A tryptophan sits on a helix at the edge of this site, next to a patch of leucine and methionine side chains and a loop bearing two prolines. The target is a putative two-component system response regulator from Fulvivirga. Every structure and binding outcome described here is computed rather than measured.

Target sequence: MKKKILVIDDDEAMRWLIKKMLEKEYTVDVFSHVANALKHMNQYGHPDVIVTDIHLPVIDGKDFLSNLKTNGLYSAIPVVVISSFKDEQTKSACLEAGADDYIMKPFNPEKLIERINNIINNKRKENTLIR

Starting minibinder, 92 residues: MTESELVVIQQFLFLLKWELKLIVKANGGKPNDKTMDAAKDSFKELLREFQRKTGSDSPDDDDFDDVYAYAEEKGMSIDELFDEIFRAFLND

The two are predicted to dock like this:
Amino acid sequence: MKKKILVIDDDEAMRWLIKKMLEKEYTVDVFSHVANALKHMNQYGHPDVIVTDIHLPVIDGKDFLSNLKTNGLYSAIPVVVISSFKDEQTKSACLEAGADDYIMKPFNPEKLIERINNIINNKRKENTLIR
Amino acid sequence: MTESELVVIQQFLFLLKWELKLIVKANGGKPNDKTMDAAKDSFKELLREFQRKTGSDSPDDDDFDDVYAYAEEKGMSIDELFDEIFRAFLND
Repeated sequence: MKKKILVIDDDEAMRWLIKKMLEKEYTVDVFSHVANALKHMNQYGHPDVIVTDIHLPVIDGKDFLSNLKTNGLYSAIPVVVISSFKDEQTKSACLEAGADDYIMKPFNPEKLIERINNIINNKRKENTLIR
Repeated sequence: MTESELVVIQQFLFLLKWELKLIVKANGGKPNDKTMDAAKDSFKELLREFQRKTGSDSPDDDDFDDVYAYAEEKGMSIDELFDEIFRAFLND
């Protein structure tokens, strides 16, 4: 069974591109808004990884990230931020808010998949200790 | 072209390069005429789908507008752009 990736990006073309890049390896659900992504997770369960743009309509992406990481329902889900911003302050703020990775657009699809797989594998190693 | 539109186009070019890599890998790991033909077919299909997602309402007239605009800004035809992507992969 393929791992599940949930993608949030308000640009329709970028959502299509990210889905096209990831769908060979993962089950990919894409959303333009945080509210629709949260509704989907509440109804259908949690993804293995969230990939989110920091530039989102209505909600500051850093606030969204912080809310995810402090919410007991969602706090264990790894979050990869994708961004067009090149400034180190934005990157540092995302990592401080709990992002598991921060990746610049445009990105190499192979590198994104590698980073997602590493995150998933680290989660499995931690869960193996419970057995 | 806005900075946001440029990033989307650049991301599409990364998709094309990765698709080429996959095609070459599926065909023995070295480029040849067969991999070039397969890559051209795949690129045309991906470009058509991409243009639909970037807001083209007229498939015949506007199929390549965003990529054509990018190529023109770089002083290239669309075929030259695809050849550049192919050559960039070969030099990896």

The binder's first helix lies across target Leu17, Met21 and the loop from Lys105 to Asn108, while its second helix covers target Trp16. Each mutant is built on the current lead, initially this design, and mutations carry forward only when a mutant takes the lead.

V8L+K53D changes binder Val8, which grazes target Asp11, Ala13, Met14 and Leu17, and binder Lys53, which rests on target Trp16. The modeled complex suggests essentially unchanged binding. The leucine settles against target Asp11, Ala13 and Met14, and the aspartate hydrogen-bonds to target Trp16, but these contacts bring no net gain.

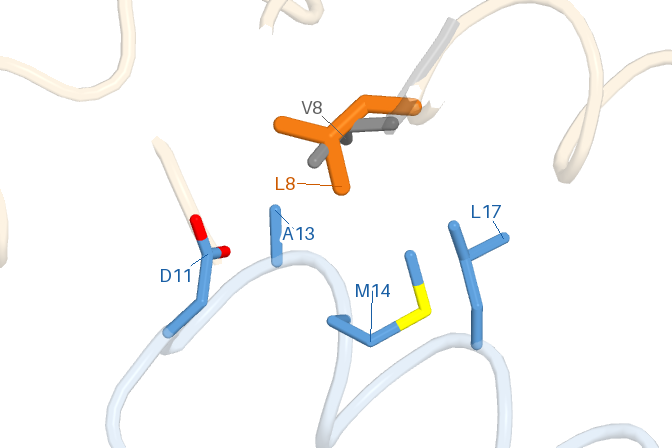
V8L, with the old side chain in gray, the new in orange, and target Asp11, Ala13, Met14 and Leu17 in blue. Each close-up shows one of several predicted models, with close polar atoms joined by dashes; the text follows the consensus of the predictions, so the two can differ.

L46F+E49L replaces binder Leu46, which brushes target Trp16, and binder Glu49, which lies against that ring and forms a salt bridge with target Lys20. The mutant is predicted to bind far less strongly than the current lead. The phenylalanine finds no stable contact, the new leucine only skims target Ala13, and binder Leu15 and Phe50 lose the tryptophan, suggesting a shifted second helix.

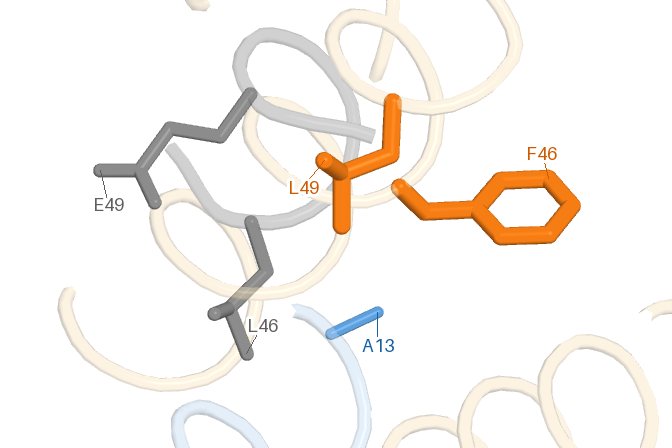
L46F+E49L near target Ala13, with the old binder overlaid on the new pose.

L46Q+E49G alters the same two neighbors of target Trp16 and is expected to disfavor binding. Both new residues make only glancing contact, and the bridge to target Lys20 is gone. That loss, or glycine's tendency to destabilize helices, may contribute.

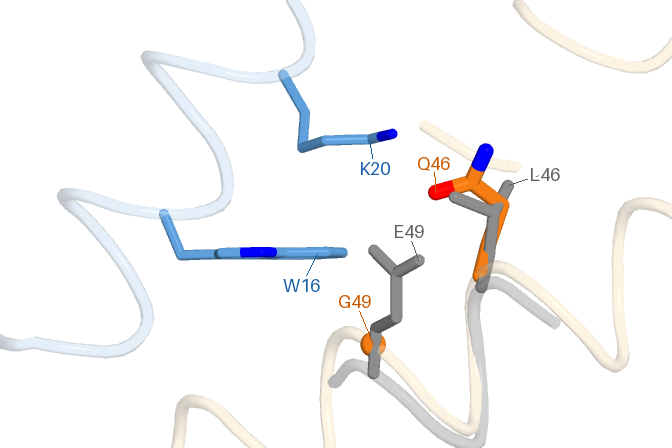
L46Q+E49G beside target Trp16 and Lys20.

W18R+K53V replaces binder Trp18, which covers target Met21, Pro109 and Ile113, and the lysine on target Trp16. Modeling suggests about the same binding. The arginine meets target Pro109 and Glu110 and forms a salt bridge with Glu25, while the valine contacts target Glu12, Ala13 and Trp16. These gains may offset the lost aromatic surface.

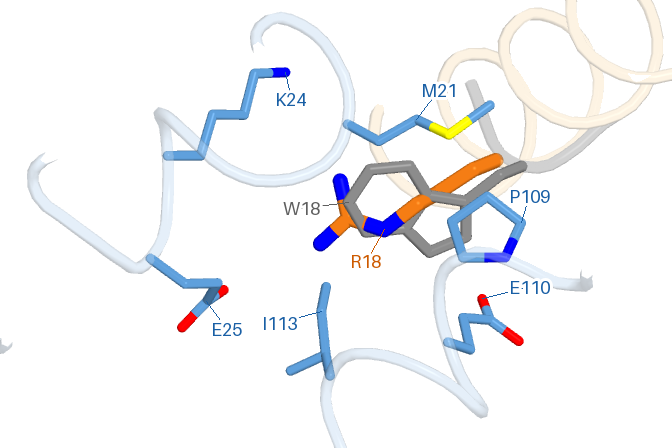
W18R among target Met21, Glu25, Pro109, Glu110 and Ile113.

Q11A+E49D shortens both the glutamate paired with target Lys20 and binder Gln11, which nestles among target Met14, Leu17, Met21, Pro106 and Phe107 and hydrogen-bonds to the Phe107 backbone. Predicted binding is far weaker. The binder cannot be placed reliably, so its new contacts are unknown, though an alanine side chain cannot supply that hydrogen bond.

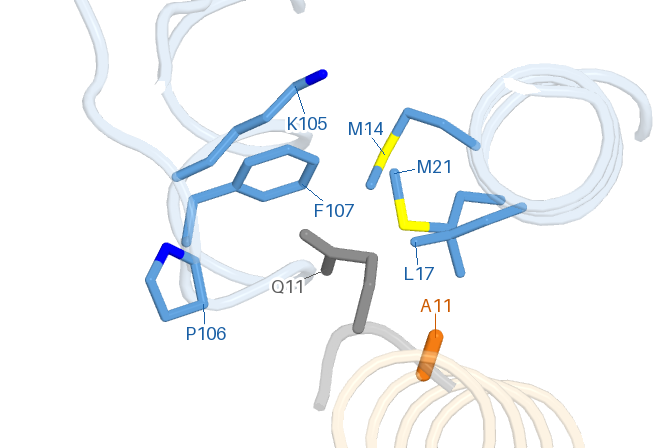
Q11A with target Met14, Leu17, Met21, Pro106 and Phe107.

L46V+F50I changes binder Leu46, at the fringe of target Trp16, and binder Phe50, which presses on target Trp16 and Leu17. The pair is computed to disfavor binding heavily. Again no dependable arrangement emerges. Two smaller, beta-branched side chains could both weaken the helix and leave the tryptophan poorly covered.

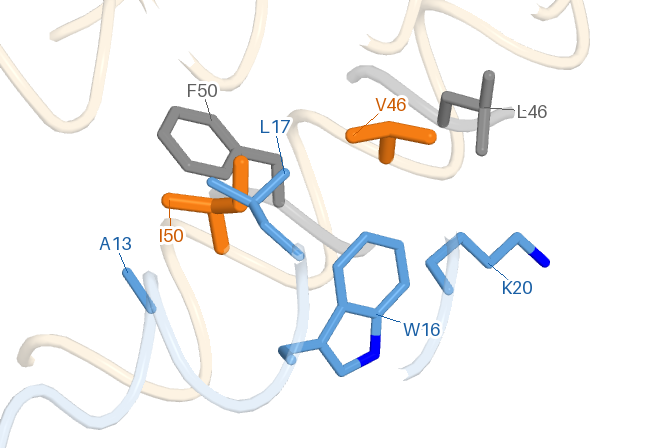
L46V+F50I with target Ala13, Trp16, Leu17 and Lys20.

F50L+K53L puts leucine in place of two binder residues that lean on target Trp16. The modeled complex suggests much looser binding. Binder Leu53 keeps that contact, but Leu50 rests on target Ala13 instead of Trp16 and Leu17. Hydrophobicity alone may be insufficient at binder position 50, although neither substitution there is tested alone.

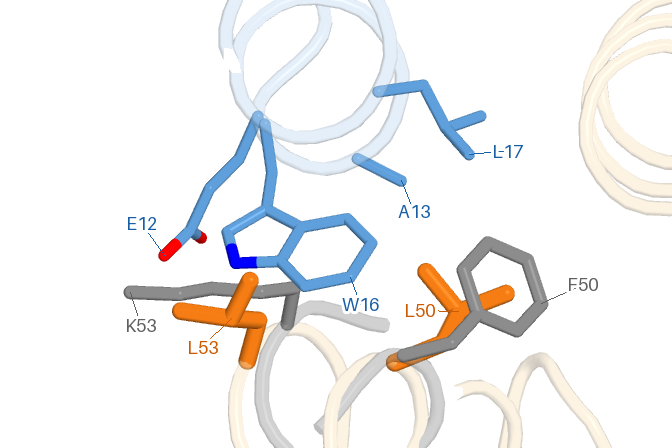
F50L+K53L beside target Glu12, Ala13, Trp16 and Leu17.

Q10E+L22R changes binder Gln10, against target Pro106, and binder Leu22, against target Lys24. This mutant is predicted to bind more strongly and becomes the current lead. Both new residues keep those partners, yet the arginine brings positive charge near the lysine, and binder Glu19 loses its salt bridge to it. The contacts do not explain the gain.

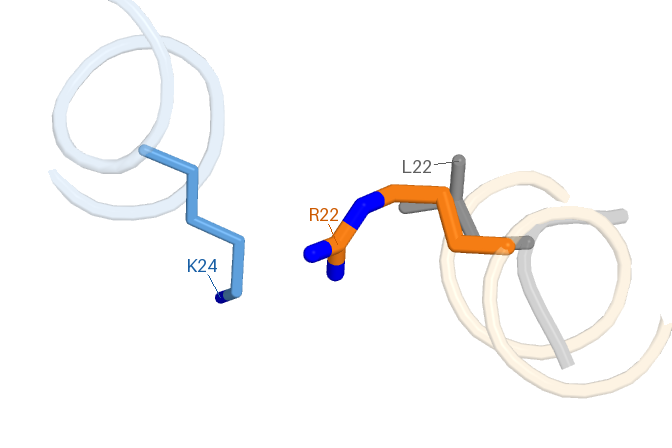
L22R next to target Lys24.

S4K+S56K replaces binder Ser4, which has no consistent partner, and binder Ser56, which skims target Glu12. The mutations are expected to disfavor binding. Binder Lys4 gains a salt bridge to target Asp11, while Lys56 makes no lasting contact. The cause of the decline is unclear, but an added charge pair evidently guarantees nothing.

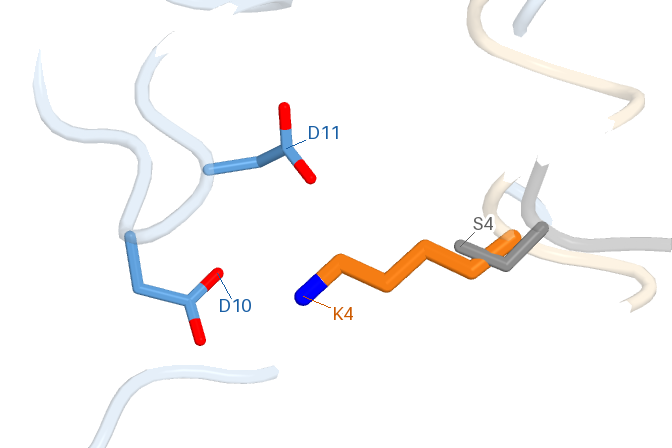
S4K near target Asp10 and Asp11.

F14L+D57H changes binder Phe14, which spans target Pro106 through Pro109, and binder Asp57, which sits near the similarly charged target Glu12. Modeled binding stays about level with the current lead. The leucine retains only target Pro106 and Phe107, and the histidine has no steady partner. Relief of repulsion may balance the reduced packing, or both changes may matter little.

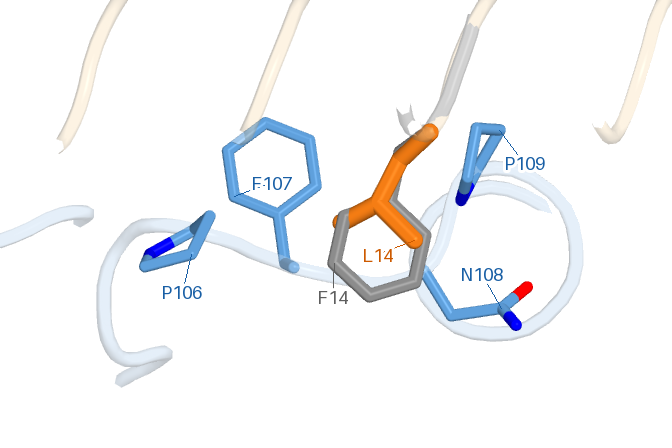
F14L along target Pro106, Phe107, Asn108 and Pro109.

F12L+K21G replaces binder Phe12, on target Leu17, and binder Lys21, which pairs with target Glu110. The mutant is predicted to bind far less strongly. The leucine still reaches target Leu17, but the salt bridge disappears and binder Leu15 loses target Trp16. The missing charge, a more flexible helix and the smaller side chain at position 12 are all plausible causes.

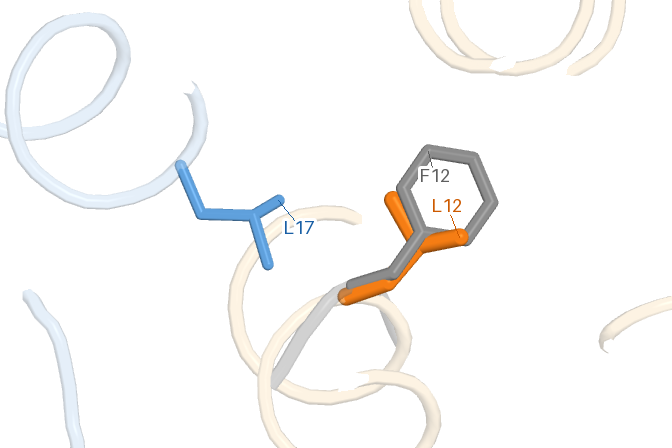
F12L against target Leu17.

M36K+K53A changes binder Met36, which has no regular target contact, and binder Lys53, on target Trp16. Together they are computed to disfavor binding. The alanine still meets the tryptophan, though binder Leu15 no longer does, and the new lysine stays off the target. Thinner coverage of the ring or an effect within the binder's fold could be responsible.

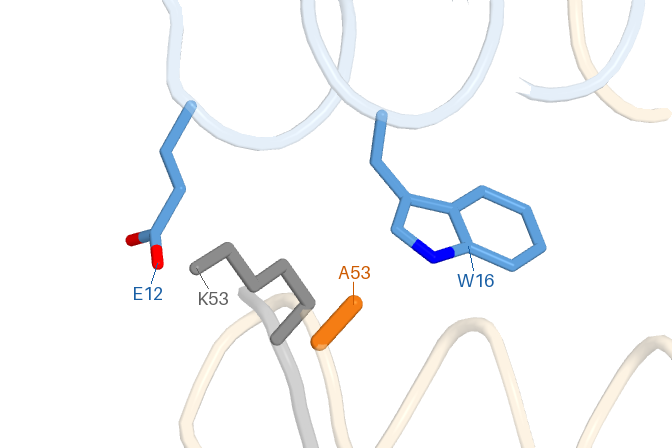
K53A beside target Glu12 and Trp16.

Q11E+R22G replaces the glutamine bonded to the target's Phe107 backbone and the arginine on target Lys24. The model suggests looser binding. Binder Glu11 keeps the glutamine's contacts, including the modeled hydrogen bond, while Gly22 leaves the lysine and binder Glu19 regains its bridge to it. Placing a charge among nonpolar residues may be costly, as may glycine in a helix.

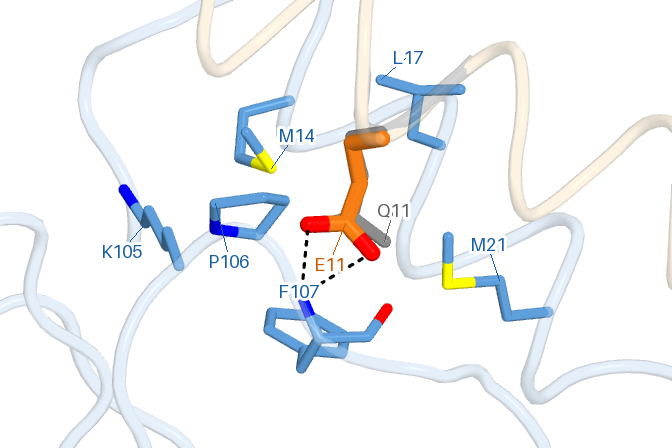
Q11E among target Met14, Leu17, Met21, Pro106 and Phe107.

L46Y+T54Y enlarges binder Leu46, just touching target Trp16, and binder Thr54, on target Ala13. Predicted binding is much weaker than the current lead's. Binder Tyr46 reaches target Lys20, and binder Tyr54 keeps the alanine contact. These contacts offer no clear explanation, although two bulky rings might disturb how the second helix sits.

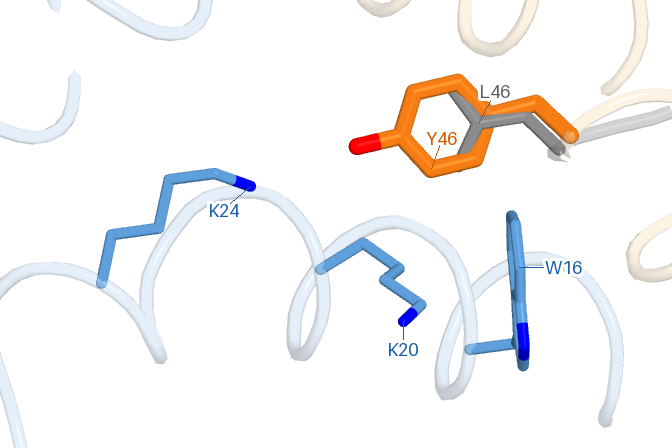
L46Y near target Trp16, Lys20 and Lys24.

V7T+W18I changes binder Val7, against target Lys105, and binder Trp18, over target Met21, Pro109 and Ile113. The pair is expected to disfavor binding sharply. The threonine keeps its partner, while the isoleucine contacts target Pro109 and Glu110 but misses Met21 and Ile113. Arginine lost those two as well but gained a salt bridge, so isoleucine may lack compensation. Added polarity at position 7 could also hurt.

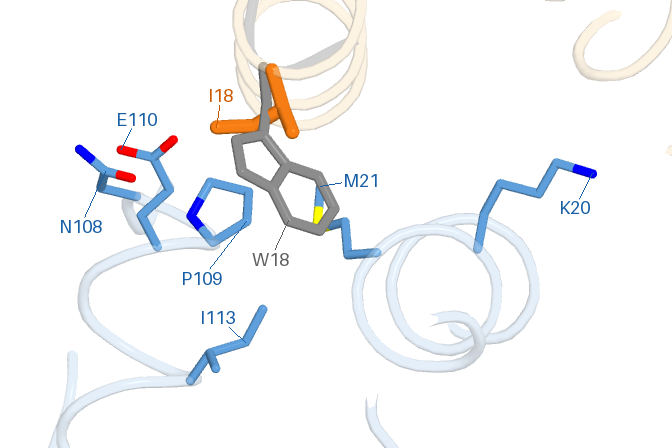
W18I among target Met21, Pro109, Glu110 and Ile113.

V8L+R87E changes binder Val8, loosely touching target Asp11, Ala13, Met14 and Leu17, and binder Arg87, on the fourth helix with no stable target contact. The modeled complex suggests tighter binding, and this mutant becomes the current lead. The leucine fits against target Asp11, Ala13 and Met14, binder Leu46 closes on target Trp16, and the glutamate stays off the interface. Better packing may help, but V8L gave no gain alongside K53D, so neither mutation can be credited alone.

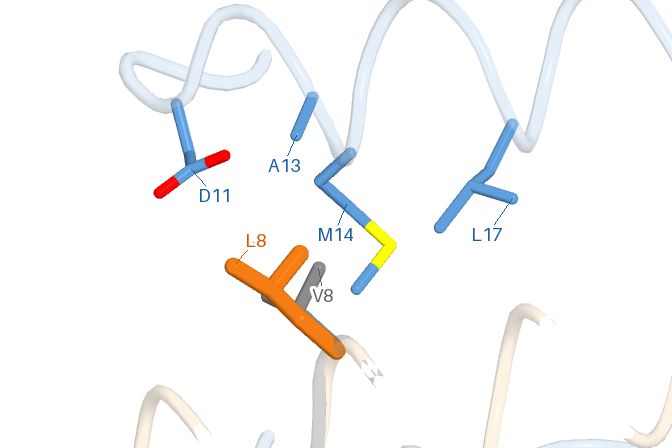
V8L beside target Asp11, Ala13, Met14 and Leu17.

F14Y+D57Q alters the binder ring lying along target Pro106 through Pro109 and binder Asp57, which now has no steady partner. The mutant is predicted to bind less strongly. The tyrosine keeps the same contacts and the glutamine adds none, leaving the result unexplained, though partly burying a hydroxyl could carry a cost.

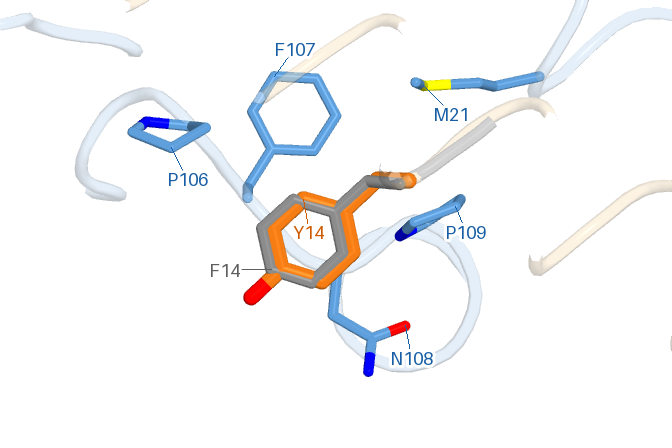
F14Y with target Met21 and Pro106 through Pro109.

Q11N+E49D trims one methylene each from the glutamine bonded to target Phe107 and the glutamate touching target Trp16 and Lys20. This is computed to disfavor binding greatly. The asparagine preserves the backbone hydrogen bond but loses target Met14 and Leu17, and the aspartate keeps the tryptophan but loses the salt bridge. With the functional groups unchanged, reach probably matters at one or both positions.

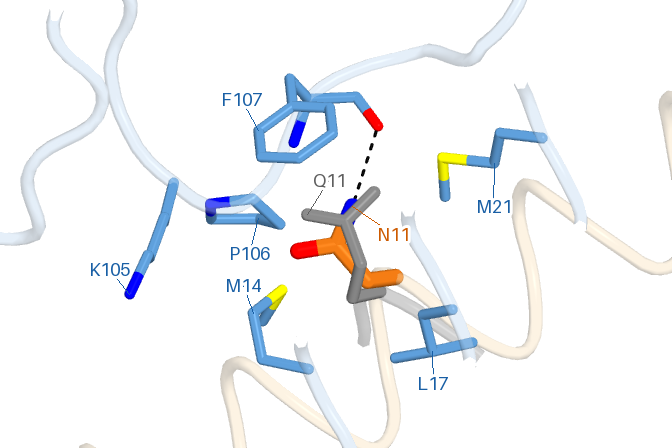
Q11N among target Met14, Leu17, Met21, Pro106 and Phe107.

The best design overall carries V8L+Q10E+L22R+R87E. It has a confidently modeled interface and is predicted to bind far better than the starting design.

Final sequence: MTESELVLIEQFLFLLKWELKRIVKANGGKPNDKTMDAAKDSFKELLREFQRKTGSDSPDDDDFDDVYAYAEEKGMSIDELFDEIFEAFLND

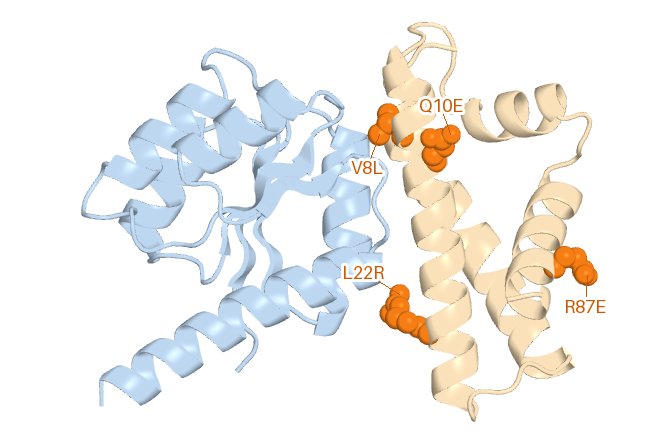
The final complex, with the target in pale blue, the binder in pale orange and the side chains that differ from the start as orange spheres.

The predictions favor a first helix that places Gln11 against the target's Phe107 backbone and surrounds it with nonpolar side chains. Binder Leu8, Phe12 and Leu15 cover the target helix, binder Val7 and Phe14 follow the loop, and binder Trp18 reaches target Pro109 and Ile113. At the rim, binder Lys21 pairs with target Glu110. Binder Glu10, Arg22 and Glu87 accompany the predicted gains without an evident contact-based reason.

On the second helix, the models favor enclosing target Trp16 with a leucine at 46, an aromatic Phe50 and a glutamate at 49 long enough to reach target Lys20. Binder Lys53 adds a salt bridge to target Glu12 in the final model, though this position, like 14 and 18, tolerates some substitution. Because every mutant carries two mutations, these individual preferences remain inferences. Taken together, the predictions argue against shortening binder Gln11 or Glu49, trading Phe50 for an aliphatic residue, putting a large ring at 46, or introducing glycine into either interface helix.